Designing a minibinder against a CHRD domain-containing protein

The starting design is an 89-residue minibinder that lays two helices against a CHRD domain-containing protein from Cytophagales.

Target sequence: MKRFSTMLLLAGLIATTACNNDDKDNTPTVMQASATLNGSQEVPANSSAATGTMTGTYDKGTRTLTYTVTYQGFTPAAGHIHQAAPGQNGGVIVPFSSVASSPIKGSATLTEADAASLMAGNTYVNLHSSTYPNGEIRGNITLK

Starting binder sequence: SFEGMSLEEQLEHIELMQVAIEAEKNELEQVMEEAEALAEKIKSGEGTEEDREQLAKKIELIKLMEKEIEEMEMKLMQMIRDYQRSLQQ

On binder helix 1, L16, V19 and A20 gather around target A77, and E24 hydrogen-bonds to target H80. On helix 2, E50, E53, Q54 and K57 meet target residues 111–114, E53 forms a salt bridge with target R63, and L61 rests on target V92, I93 and P95.

All structures and binding effects here are computed, from a prediction model's judgment of the interface, rather than measured. Each candidate is built on and compared with the reference, the best design so far. Substitutions are always in the binder.

1. M17→Y/E71→Q changes two residues with no steady target contact. The model expects binding to fall sharply, and it cannot place the binder reliably. The original contacts offer no explanation.

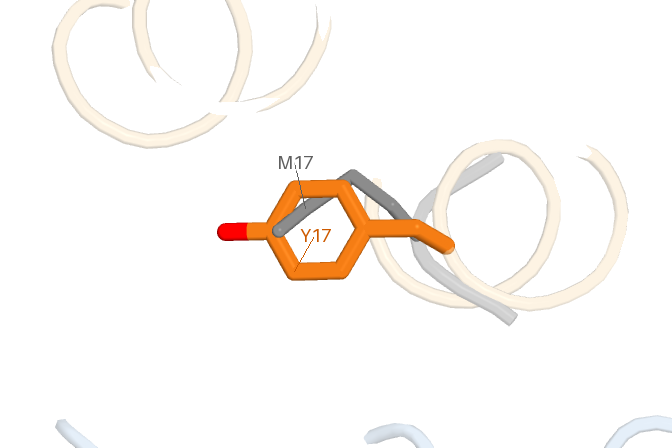
M17→Y, with the old side chain gray and the new one orange; target residues, blue in these close-ups, are too distant to appear. Only one of the repeated predictions is pictured each time, with dashes for its possible hydrogen bonds; the discussion ignores those that don't recur across predictions.

2. A20→T/Q54→Y alters an alanine against target A77 and a glutamine that hydrogen-bonds to target T111 and D114. Computationally, this candidate compares very unfavorably with the reference, and its placement is uncertain. Tyrosine may be unable to reproduce the glutamine's bonds, though threonine could also crowd the alanine's site.

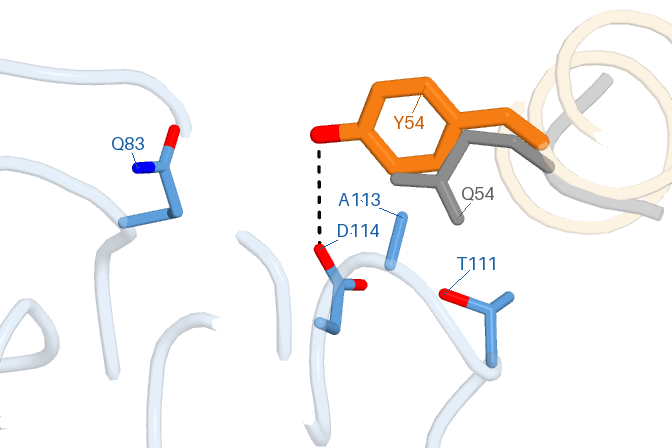
Q54→Y with target Q83, T111, A113 and D114.

3. E71→Q alone removes a charge from a residue with no steady contact. Predicted binding goes down steeply. Q71 only grazes target S97, while binder V19 leaves target A77 and binder L16 and M65 gain contacts. These small changes do not explain the drop, but this substitution could account for candidate 1.

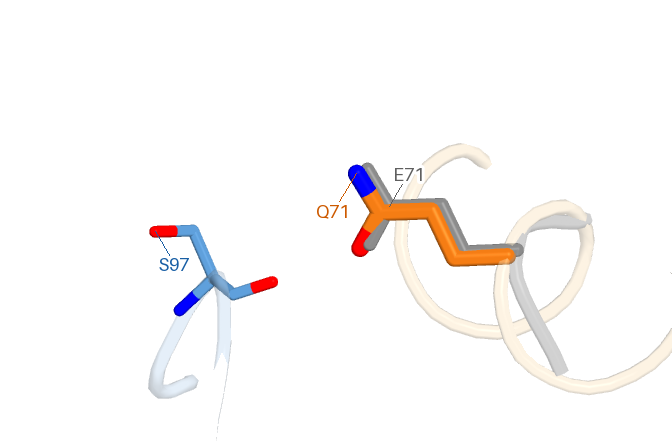
E71→Q with target S97.

4. L16→I/E24→A/Q54→R replaces residues touching target T75 and A77, H80, and T111 and D114, respectively. Relative to the reference, the candidate is predicted to bind far worse. No dependable arrangement emerges. Disrupted hydrogen bonding on both helices is a possible cause, but the effects cannot be separated.

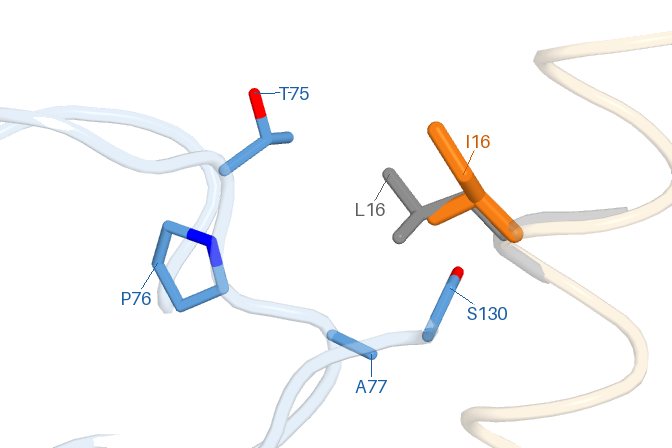
L16→I with target T75, P76, A77 and S130.

5. V19→E/E24→S changes the valine against target A77 and S130 and the glutamate bonded to target H80. In the model, the pair greatly reduces affinity and leaves the binder's position unresolved. A charge may be costly at position 19, or serine too short to cover the histidine.

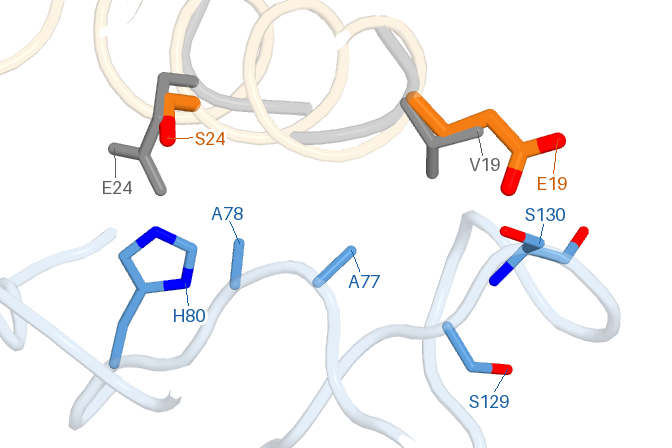
V19→E/E24→S with target A77, A78, H80, S129 and S130.

6. A23→S/V31→I alters residues that only brush the target, at A78 and H128 and at V92, respectively. The model expects binding to fall a long way. The binder shifts, S23 hydrogen-bonds to the backbone of target P133, and I31 remains marginal. The contacts do not explain the loss, and they show that a new hydrogen bond need not improve a design.

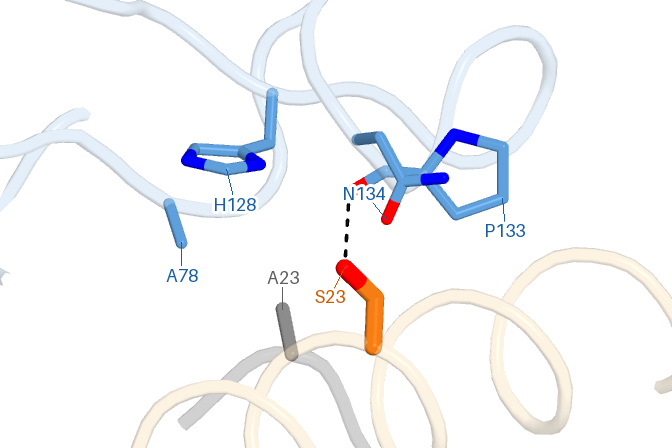
A23→S with target A78, H128, P133 and N134.

7. V19→F/V31→I/L64→Y enlarges the valine against target A77 and S130, along with residues that skim target V92 and P95. Computationally, the candidate binds much less favorably, with no trustworthy placement. The aromatic rings may crowd the interface, although V31→I is also shared with candidate 6.

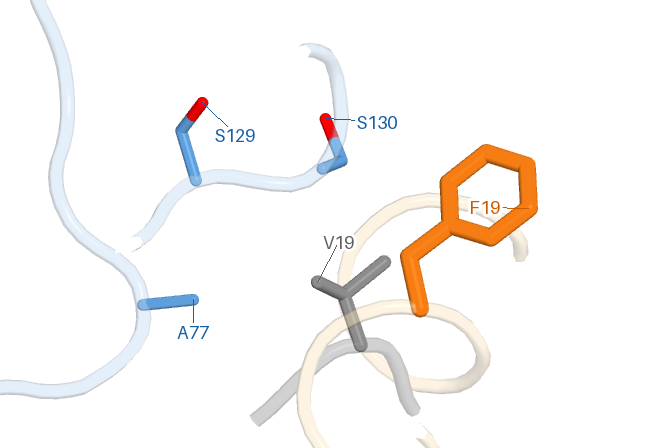
V19→F with target A77, S129 and S130.

8. E24→V/E50→A removes two glutamates. E24 hydrogen-bonds to target H80, while E50 bonds to the backbone of target A113 but lies near the like charge of target E112. Predicted binding goes up, and this candidate becomes the reference. V24 still touches H80, and A50 has no steady contact. The binder shifts: V19 moves to target P133, L16 trades target T75 for S130, and K57 bonds to the backbone of target T109. Relief of charge repulsion and a nonpolar contact at H80 may both contribute.

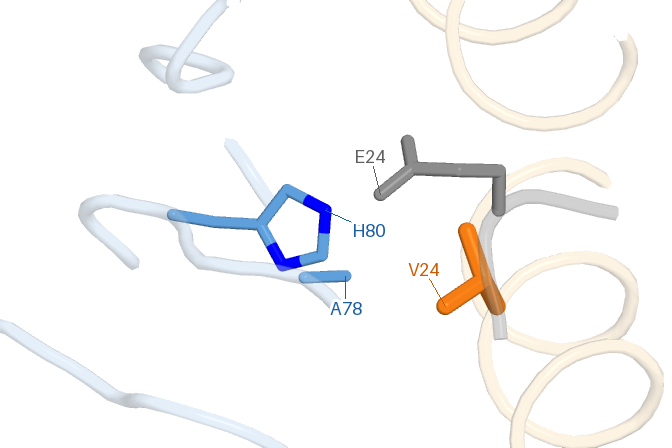
E24→V with target A78 and H80.

9. V19→N/E68→Q changes the valine on target P133 and a glutamate that, in the new reference, hydrogen-bonds to target H80. The candidate probably binds worse, by the model's estimate. Both new residues retain those contacts, so the cause is not evident. A neutral amide may be a weaker partner for the histidine than a carboxylate.

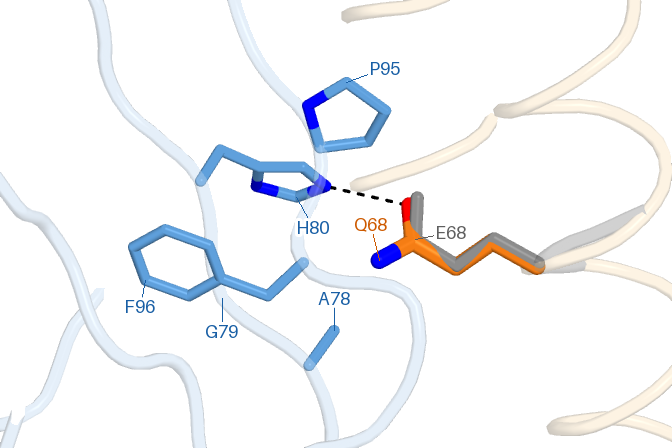
E68→Q with target A78, G79, H80, P95 and F96.

10. M17→Y returns on its own, with M17 now lying against target A77. The substitution is predicted to enhance affinity and is carried forward. Y17 keeps the contact, and its ring may cover the small alanine better. In candidate 1, this position had no steady contact and E71→Q came along.

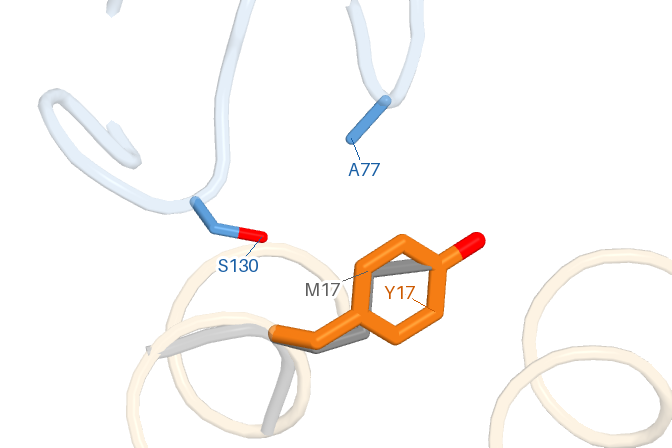
M17→Y with target A77 and S130.

11. V24→P/L64→I replaces the residues resting on target H80 and P95. The model expects binding to fall heavily. The binder docks differently, with P24 on target P95 and I64 on target P133 and N134. Proline lacks the backbone NH needed within a helix, so distortion of helix 1 is a plausible cause.

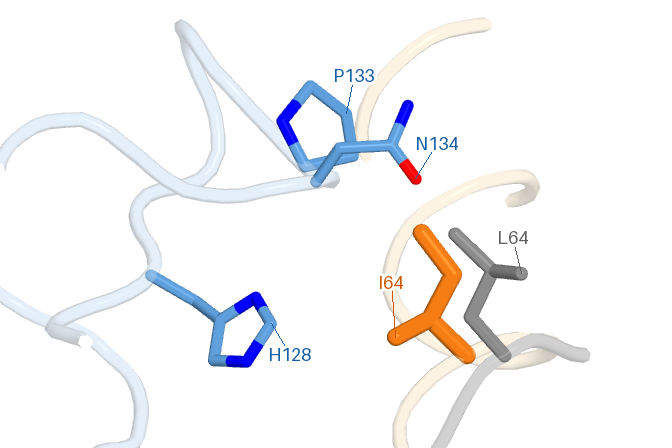
L64→I with target H128, P133 and N134.

12. E27→L/E68→K changes two hydrogen-bond partners of target H80; E27 also bonds to target H128 and touches target V92. Computationally, this candidate binds far less favorably. It adopts another orientation, in which L27 meets H128 and K68 has no steady contact. The histidines probably favor a hydrogen-bond acceptor nearby, and neither new side chain provides one.

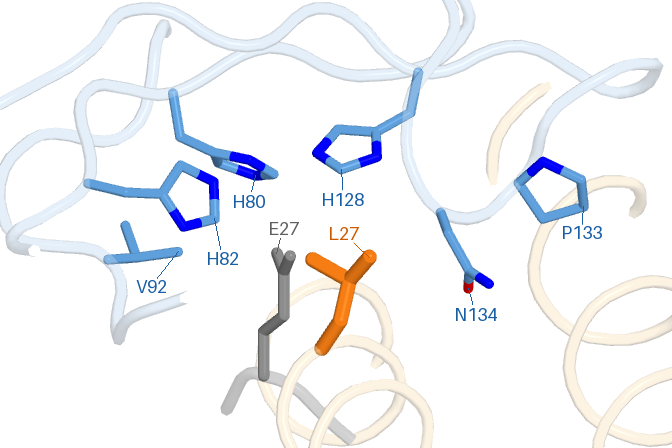
E27→L with target H80, H82, V92, H128, P133 and N134.

13. Q54→A/L64→M/E68→N alters the bonds to target T111 and D114, the contact with target P95, and the bond to target H80. Predicted binding goes down sharply, and the model settles on no clear arrangement. Alanine's side chain cannot hydrogen-bond and asparagine has less reach than glutamate, so two polar anchors may be lost together.

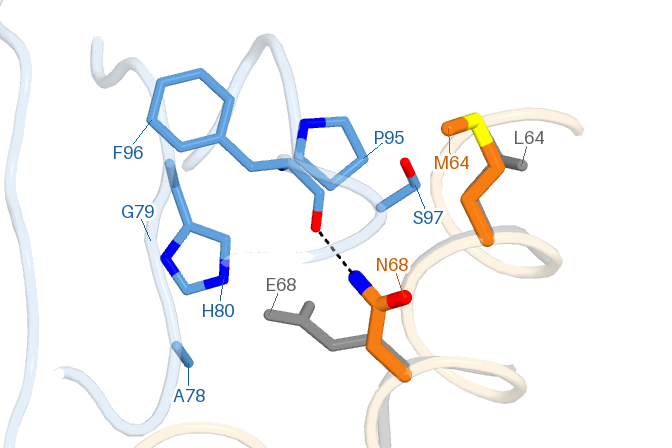
L64→M/E68→N with target A78, G79, H80, P95, F96 and S97.

14. L64→A shortens the leucine on target P95. Relative to the reference, it is predicted to bind about the same, and L64 is retained. A64 still reaches P95, while binder A23 and E27 gain contacts with target N134 and H82, respectively. Leucine's bulk appears dispensable here.

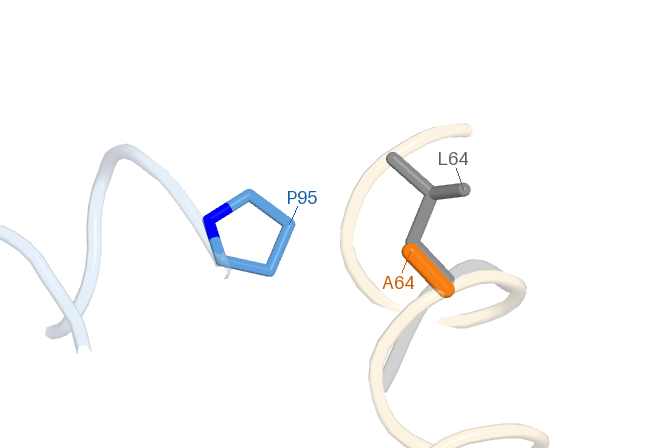
L64→A with target P95.

15. V19→N/V24→I/E71→Q changes the valines on target P133 and H80 and a glutamate that grazes target S97. The combination is computed to enhance affinity and becomes the reference. N19 and Q71 keep the old contacts, I24 reaches target A78 and H128, and binder E27 loses its bond to H80. Isoleucine's extra carbon may fill this site better, but no candidate isolates it. The other two substitutions both appeared in poorer candidates, which suggests that context matters.

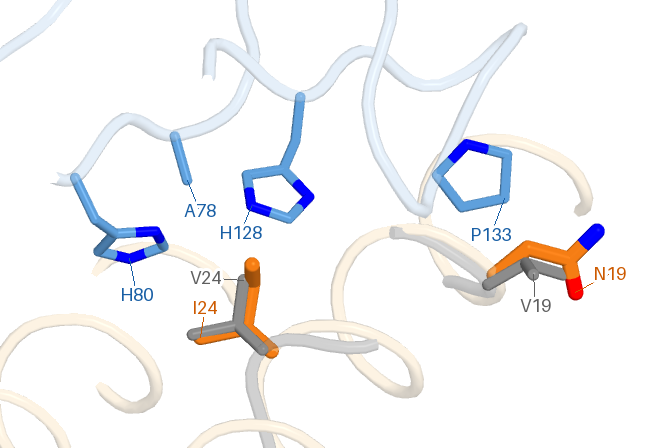
V19→N/V24→I with target A78, H80, H128 and P133.

16. A23→K/V31→A/E68→M replaces the alanine on target P133, a valine at the fringe of target V92, and the glutamate bonded to target H80. The model expects binding to fall steeply and cannot position the binder with confidence. Lysine may not fit the alanine's space, and methionine is a poor substitute for a hydrogen-bonding carboxylate.

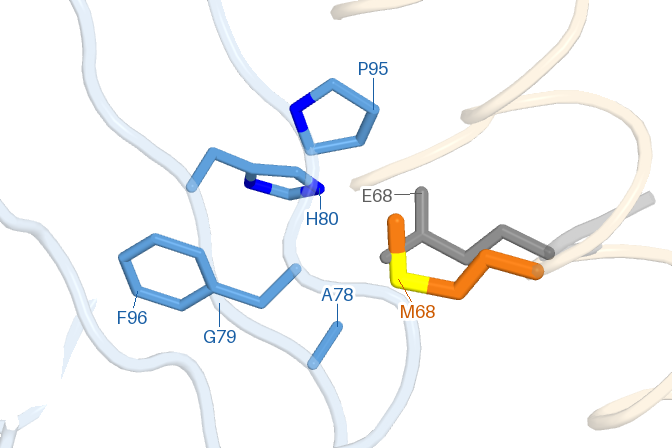
E68→M with target A78, G79, H80, P95 and F96.

17. E27→F/L64→D changes the residues against target V92 and P95. Computationally, the candidate compares very poorly with the reference, and its docking is uncertain. Since alanine is tolerated at position 64, placing a charge against the proline is a likelier problem than losing bulk. Phenylalanine may also crowd position 27.

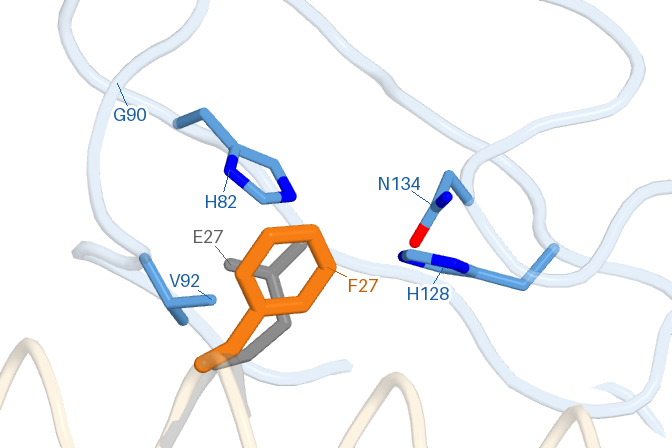
E27→F with target H82, G90, V92, H128 and N134.

The best design overall is candidate 15, which carries M17→Y/V19→N/E24→I/E50→A/E71→Q relative to the start. It is predicted to bind far better than the starting design, with a confidently modelled interface.

Final binder sequence: SFEGMSLEEQLEHIELYQNAIEAIKNELEQVMEEAEALAEKIKSGEGTEADREQLAKKIELIKLMEKEIEQMEMKLMQMIRDYQRSLQQ

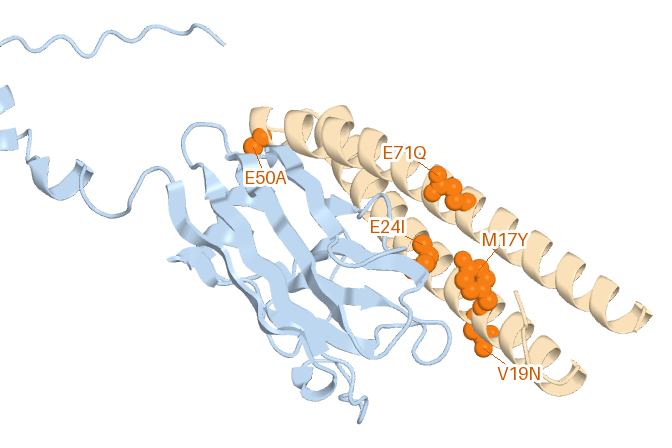
The final complex, with the target pale blue, the binder pale orange, and side chains that differ from the start as orange spheres.

On binder helix 2, the predictions favor polar anchors: E53 paired with target R63, Q54 bonded to target T111 and D114, K57 to the backbone of target T109, and E68 to target H80. Every candidate replacing Q54 or E68 fares worse, though always with other substitutions present. Nonpolar L61, L64 and M65 cover the patch formed by target V92, I93 and P95, where alanine also serves at position 64, and M72 meets target A77 and A78.

On helix 1, the predictions favor a branched nonpolar residue at 24 against target A78 and H128, a small A23 beside N19 at target P133, L16 at target S130, and glutamate at 27 by target V92. Tyrosine is favored at 17, although it is not among the final design's steady contacts.

The predictions argue, mostly from combined substitutions, against proline within helix 1, an acid at 50 near target E112, charged or aromatic residues at 19 and 64, and the loss of the hydrogen-bonding side chains at 54 and 68.